User: How can a nanobody grip a helical surface that mixes many charged side chains with exposed methionines? The target is tubulin-specific chaperone A from flowering plants (Mesangiospermae).

Target: MATMRNLKIKTGTCKRIIKELHSYEKEVEREAAKTADMKEKGADSYDLKQQENVLAESRMMVPDCRKRLEAALADLKGTLGELEESEQKSGPEIDDARRTIVEGRP

Starting nanobody: QVQLQESGGGLVQAGGSLRLSCKASGITDSSYVMTWYRQAPGKERELVALIYDDIQAQTVDSVKGRFTISRDNVQNTVYLEMNNLKPEDTAVYYCNARRRGQIPSYWGQGTQVTVSS

The two are predicted to dock like this:
Amino acid sequence: MATMRNLKIKTGTCKRIIKELHSYEKEVEREAAKTADMKEKGADSYDLKQQENVLAESRMMVPDCRKRLEAALADLKGTLGELEESEQKSGPEIDDARRTIVEGRP
Amino acid sequence: QVQLQESGGGLVQAGGSLRLSCKASGITDSSYVMTWYRQAPGKERELVALIYDDIQAQTVDSVKGRFTISRDNVQNTVYLEMNNLKPEDTAVYYCNARRRGQIPSYWGQGTQVTVSS
């Protein structure tokens, strides 16, 4: 049975994963830029290899985080839909869930 | 001081299975990314699998569905379960611990995996 408390909890879960995904994506951007700069400047081959490992590791974190977000959003959408079917269609928890679903789209 | 020790390598026929272990000591928080790399003869060391924060477990595409990485935080051990092994998986496998996003890291000594035929 869906409740406003359940909706609020699931919304919070989605928000945390969205923030986590953004953090991983920004990390990839930074490490890719750093790697490119090192290549342009002719960095030492040992240092470049270590940086390439850092970049590869950062990239590897993104796909799992996206899958977790997709699952959490599906769960949130299901709870929201149950509440809307029981005529609970407005309020701050409903609004927050809707905004979070929009923010979590690819 | 972080120290890593791999074990579980060996000789196995194609299609077989092995489970590698990486015993870690000195890991004091969850900021470490634990990875397996491998180095085949004449090739560069390459990333194979990663586990972070107990919930992020990933493998590269070439071993997806065959290899699984996991962690036992009570025993401070990271595992690489390798199934349906192929000759191209032949390599020295290294465990690595790195604080997320930092260049310095710790390596184990490596364990040899040889897949015949």

Expert: It must cover the greasy atoms while finding partners for polar groups that lose their water. All structures and outcomes here are computed predictions, not measurements. Numbering is sequential along each chain, without an antibody scheme.

User: What do the nanobody mutations p.Val33Ile, p.Ala57Thr, p.Gln58Asn and p.Ile103Phe do together?

Expert: Val33 in CDR1 touches target Met61, and Ile103 in CDR3 touches target Gln50. In CDR2, Ala57 has no steady partner, while Gln58 meets target Met60 and Asp64. The variant is predicted to bind more tightly and becomes the running best. Ile33 keeps its partner, Thr57 grazes target Asp64, Asn58 hydrogen-bonds to the target Met60 backbone, and Phe103 adds target Asp47. The backbone bond and broader ring may help, but no mutation is isolated.

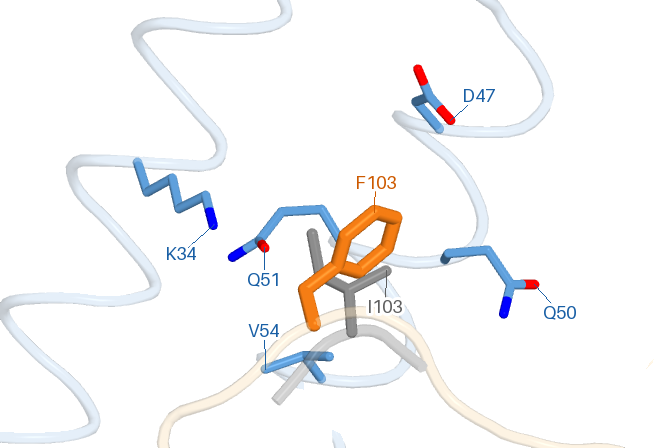
Here p.Ile103Phe is shown by target Asp47 and Gln50, with the old side chain gray, the new orange and target residues blue. Only one of the repeated predictions is pictured each time, with dashes for its possible hydrogen bonds; the text follows the consensus of the predictions, so the two can differ.

User: What about p.Phe103Ile with p.Pro104Tyr?

Expert: Phe103 rests on target Asp47 and Gln50; Pro104 has no steady contact. Predicted affinity is essentially unchanged, so the running best stays. Ile103 meets target Gln50, Gln51 and Val54, while Tyr104 hydrogen-bonds to target Asp47, possibly compensating for the lost ring.

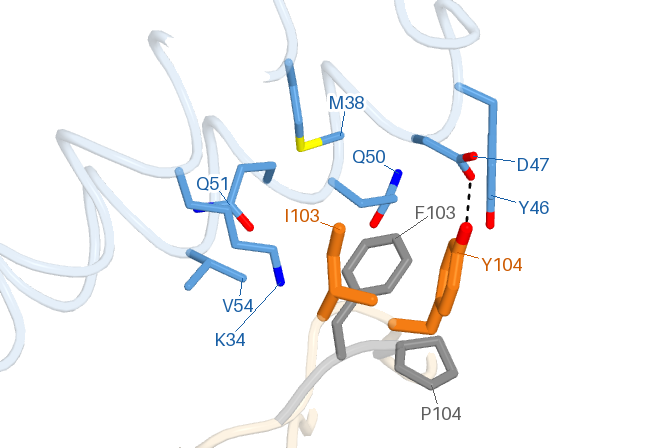
Mutations p.Phe103Ile and p.Pro104Tyr appear with target Tyr46, Asp47 and Gln50.

User: And p.Thr35Asn with p.Arg100Tyr?

Expert: Thr35 in CDR1 grazes target Glu57. Arg100 in CDR3 contacts target Ser23 and Tyr24 and salt-bridges target Glu27. Predicted affinity falls sharply. Asn35 hydrogen-bonds to target Glu57 and Tyr100 to target Glu27, but a neutral ring probably cannot replace the charge pair.

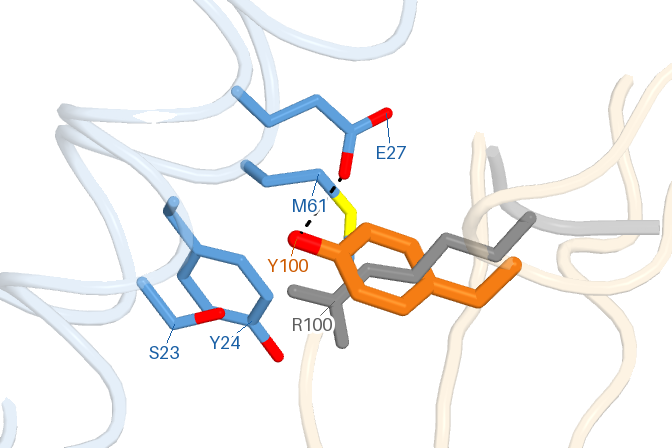
Target Ser23, Tyr24 and Glu27 are drawn around p.Arg100Tyr.

User: How about p.Asn58Phe with p.Phe103Ile?

Expert: Asn58 bonds to the target Met60 backbone; Phe103 covers target Asp47 and Gln50. Predicted affinity is far lower, and no reliable complex emerges. Since Ile103 is tolerated alongside Tyr104, suspicion falls on Phe58, whose bulky side chain cannot make that bond.

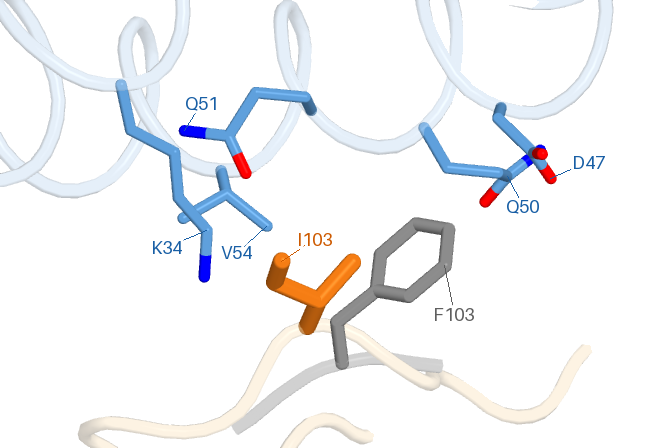
Mutation p.Phe103Ile appears with target Gln50, Gln51 and Val54.

User: What follows from p.Tyr52Lys and p.Thr57Tyr?

Expert: Tyr52 in CDR2 lies against target Tyr24 and Met61 and hydrogen-bonds to target Asp64 and Arg68. Thr57 brushes that aspartate. The pair is predicted to be very damaging. The binding geometry is uncertain, so losing the ring at 52 is only a plausible cause.

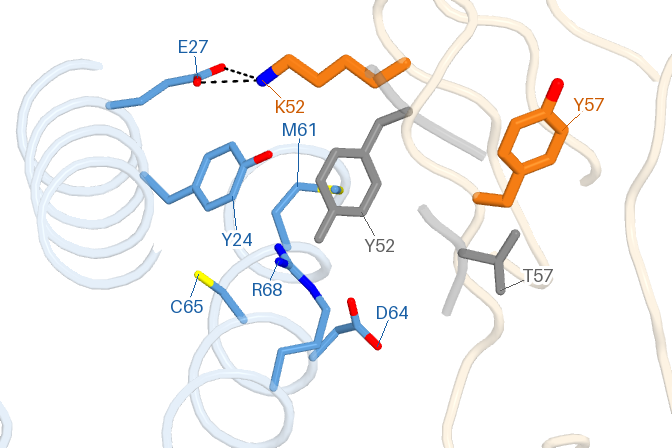
Target Tyr24, Asp64 and Arg68 accompany p.Tyr52Lys and p.Thr57Tyr.

User: And p.Gln56Asp with p.Ser105His?

Expert: Gln56 in CDR2 hydrogen-bonds to target Arg68, and Ser105 in CDR3 to target Gln50. This variant is predicted to bind more weakly. Asp56 salt-bridges target Arg68 but approaches target Glu20, while His105 touches target Val54. Repulsion between the acids, or the lost serine bond, may outweigh the bridge.

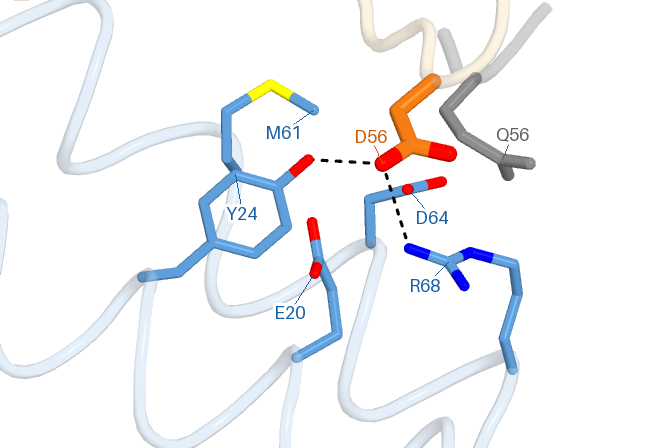
Mutation p.Gln56Asp appears with target Glu20, Tyr24 and Arg68.

User: What of p.Tyr52Ala with p.Phe103Tyr?

Expert: Tyr52 links target Tyr24, Met61, Asp64 and Arg68; Phe103 meets target Asp47 and Gln50. The change is expected to reduce affinity greatly. Tyr103 hydrogen-bonds to target Asp47, but Ala52 only skims target Met61, probably leaving a costly gap.

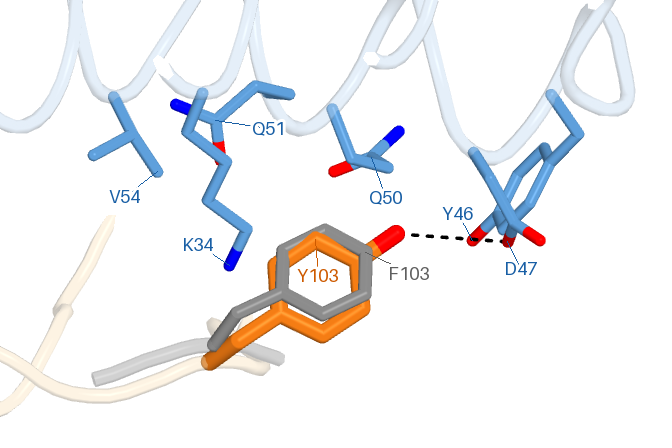
Target Asp47 and Gln50 are drawn beside p.Phe103Tyr.

User: And p.Tyr52Ile with p.Asp53Tyr?

Expert: Tyr52 has those same partners, and neighbouring Asp53 hydrogen-bonds to target Tyr24. Predicted affinity falls steeply. Both replacements merely graze the target, suggesting that hydrophobic bulk cannot substitute for fit and hydrogen bonds.

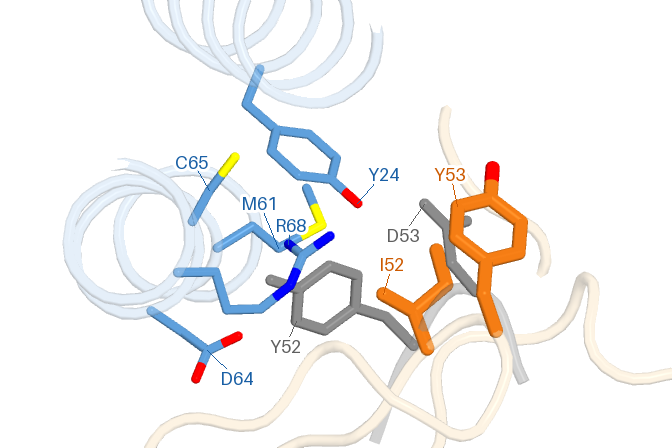
Mutations p.Tyr52Ile and p.Asp53Tyr appear with target Tyr24 and Met61.

User: How about p.Tyr52Leu with p.Asp53Gly?

Expert: Both original residues engage target Tyr24, with Tyr52 also bonding to target Asp64 and Arg68. The variant is predicted to bind far more weakly. Leu52 still lies against target Tyr24 and Met61, while Gly53 loses contact, so the missing hydrogen bonds probably matter.

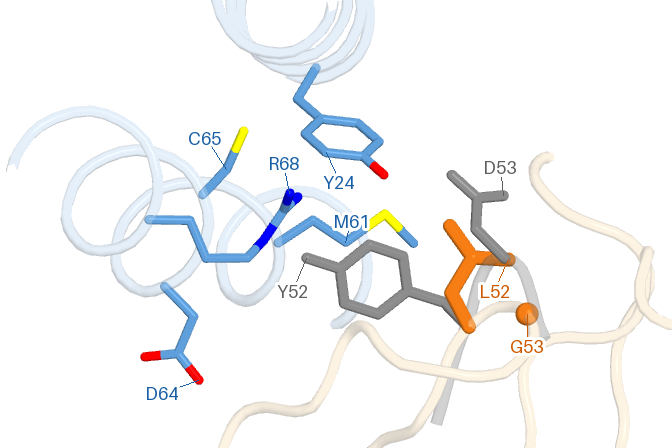
Target Tyr24, Met61 and Asp64 accompany p.Tyr52Leu and p.Asp53Gly.

User: What about p.Leu50Pro, p.Tyr52Pro, p.Gln56Tyr and p.Thr57Ser?

Expert: Leu50 in CDR2 covers target Glu57 and Met60; the others collectively reach target Tyr24, Met61, Asp64 and Arg68. Predicted affinity is much lower, with no dependable placement. The prolines may distort CDR2 as well as remove contacts.

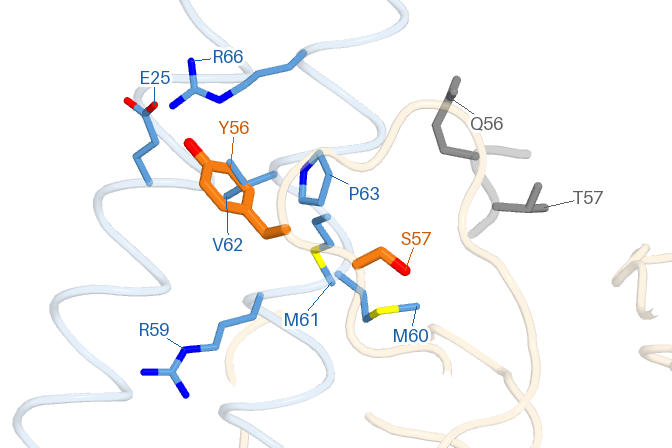
Mutations p.Gln56Tyr and p.Thr57Ser are overlaid on the earlier design's pose, with target Met60 and Pro63.

User: And p.Asn58Ile with p.Arg98Ile?

Expert: Asn58 bonds to the target Met60 backbone. Arg98 in CDR3 touches target Val54 and salt-bridges target Glu57. These mutations are predicted to be severely damaging. New contacts cannot be trusted, but isoleucine side chains can supply neither polar interaction.

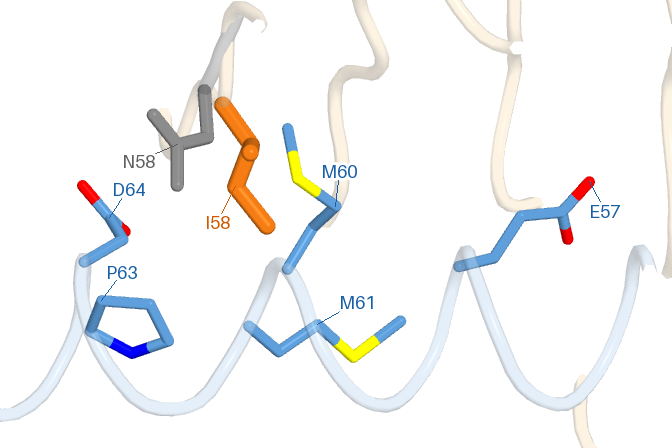
Mutation p.Asn58Ile is overlaid on the earlier design's pose, with target Met60 and Asp64.

User: What do p.Ile33Met, p.Arg98Trp, p.Arg100His and p.Ser105Tyr do?

Expert: In order, the original residues engage target Met61, Glu57, Glu27 and Gln50. Predicted affinity drops a long way, leaving the arrangement unresolved. Removing both arginines from an acidic surface is a likely contributor.

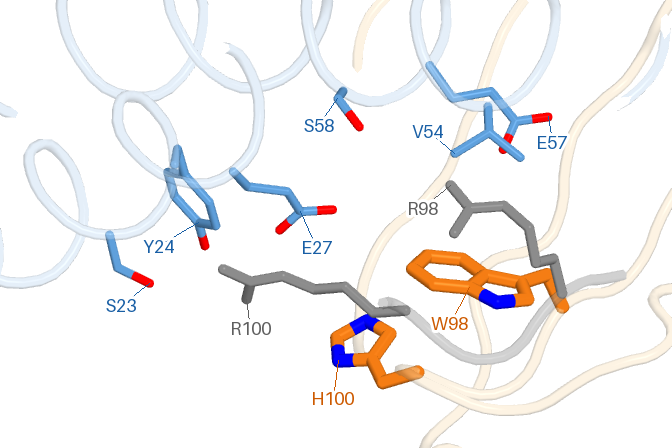
Mutations p.Arg100His and p.Arg98Trp are overlaid on the earlier design's pose, with target Glu27 and Glu57.

User: And p.Leu50Ala with p.Arg100Glu?

Expert: Leu50 covers target Glu57 and Met60; Arg100 pairs with target Glu27. The nanobody is predicted to bind much more weakly and finds no convincing position. Charge reversal could repel target Glu27, while alanine offers less packing surface.

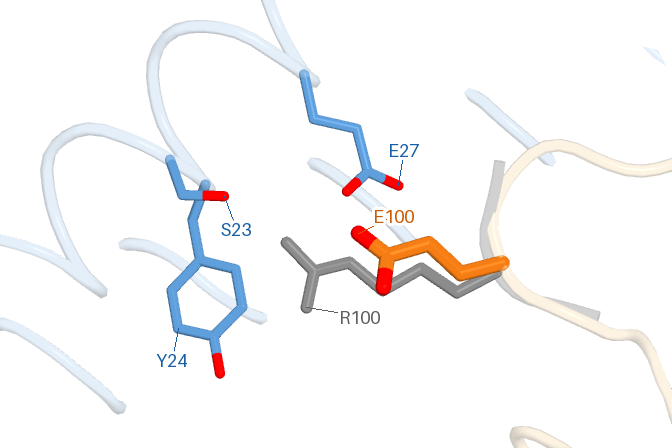
Mutation p.Arg100Glu is overlaid on the earlier design's pose, with target Ser23, Tyr24 and Glu27.

User: What of p.Gly101Leu with p.Phe103Leu?

Expert: Gly101 in CDR3 skims target Glu27; Phe103 rests on target Asp47 and Gln50. Predicted affinity is lower. Leu101 presses against target Glu27, while Leu103 only brushes target Gln51 and Val54. Poorer packing or lost glycine flexibility could be responsible.

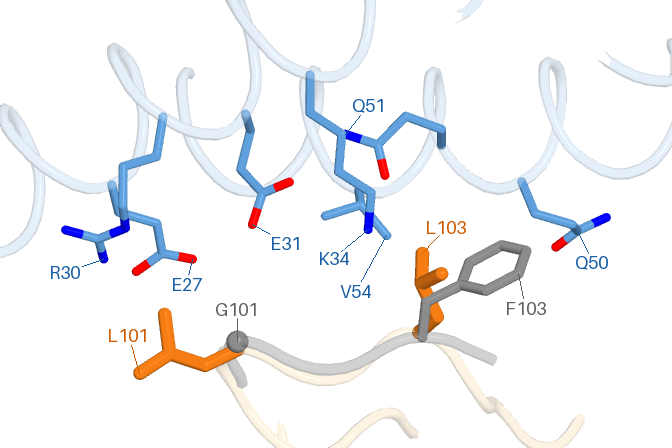
Target Glu27, Gln51 and Val54 accompany p.Gly101Leu and p.Phe103Leu.

User: And p.Thr35Arg with p.Arg98Trp?

Expert: Thr35 grazes target Glu57, which Arg98 salt-bridges. The pair is expected to reduce affinity sharply, and no trustworthy complex results. Arginine at 35 apparently cannot stand in for Arg98, or the larger side chains crowd each other.

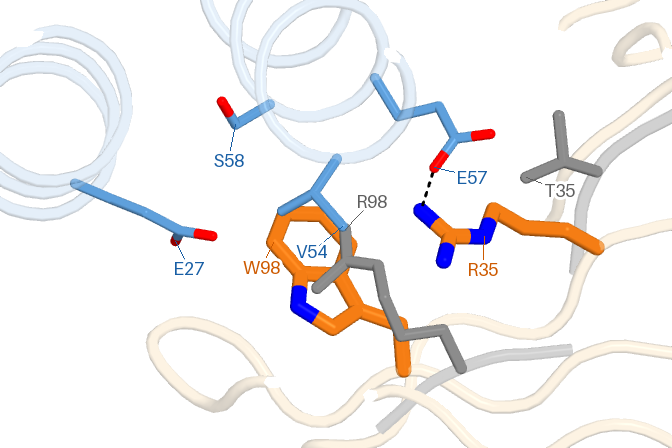
Mutations p.Thr35Arg and p.Arg98Trp appear with target Val54 and Glu57.

User: How about p.Asp53Asn with p.Gln56Asn?

Expert: Asp53 hydrogen-bonds to target Tyr24, and Gln56 to target Arg68. Predicted affinity rises, making this the running best. Asn53 keeps its bond, and Asn56 lies against target Arg68. The contacts show no obvious gain, but removing a negative charge near target Glu20 may help.

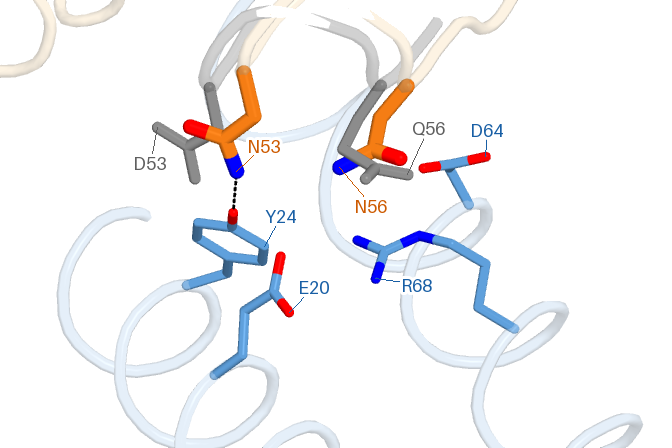
Target Glu20, Tyr24 and Arg68 accompany p.Asp53Asn and p.Gln56Asn.

User: And p.Thr35Ser with p.Pro104Tyr?

Expert: Thr35 brushes target Glu57; Pro104 lacks a steady partner. The pair is predicted to be advantageous and joins the running best. Ser35 and Tyr104 only graze target Glu57 and Gln50, respectively, which explains little. Elsewhere, the binder's Arg45 backbone gains a bond to target Lys49 and its Glu44 nears like-charged target Glu52, suggesting a small shift in seating.

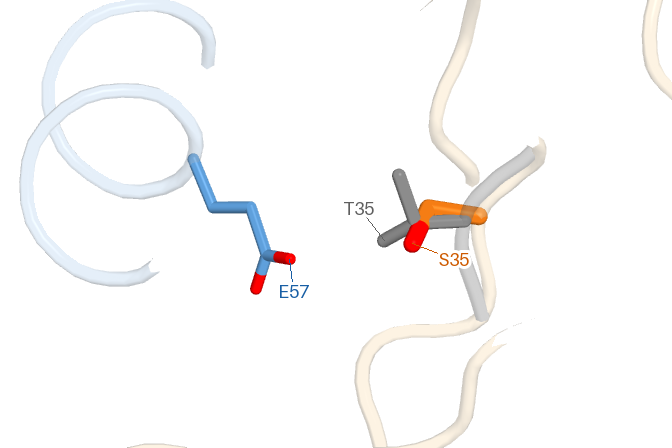
Mutation p.Thr35Ser appears beside target Glu57.

User: Which design is best overall, and what does this target want?

Expert: That variant is best, with predicted affinity far higher than the start's. It carries p.Val33Ile, p.Thr35Ser, p.Asp53Asn, p.Gln56Asn, p.Ala57Thr, p.Gln58Asn, p.Ile103Phe and p.Pro104Tyr.

Final nanobody: QVQLQESGGGLVQAGGSLRLSCKASGITDSSYIMSWYRQAPGKERELVALIYNDINTNTVDSVKGRFTISRDNVQNTVYLEMNNLKPEDTAVYYCNARRRGQFYSYWGQGTQVTVSS

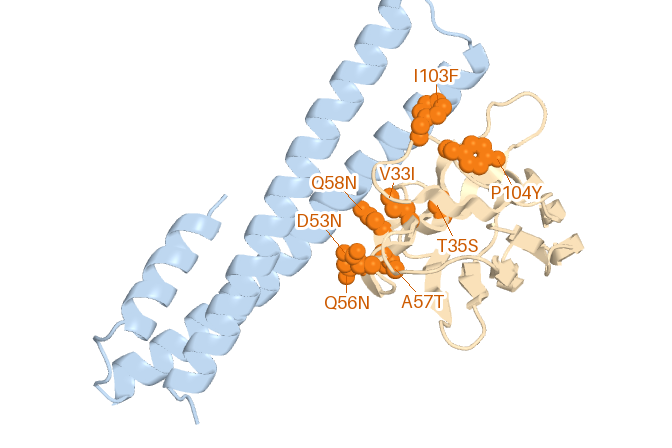
The final complex shows the target pale blue, the binder pale orange and side chains that differ from the start as orange spheres.

The predictions favor hydrophobic cover for target Met60 and Met61, supplied by binder Ile33, Leu50 and framework Leu47 and Val60. Binder Tyr52 adds both a ring for packing and a hydroxyl suited to target Asp64 and Arg68. Binder Arg98 and Arg100 answer target Glu57 and Glu27, with framework Tyr37 also bonding to target Glu57.

Around that core, they favor small neutral amides at binder positions 53, 56 and 58, a small residue at 35, and aromatics at 103 and 104. They argue against replacing Tyr52 or either arginine, putting hydrophobic bulk at 58 or prolines in CDR2, and placing acids near target Glu20 or Glu27. Because every variant combines mutations, these single-position preferences remain inferences.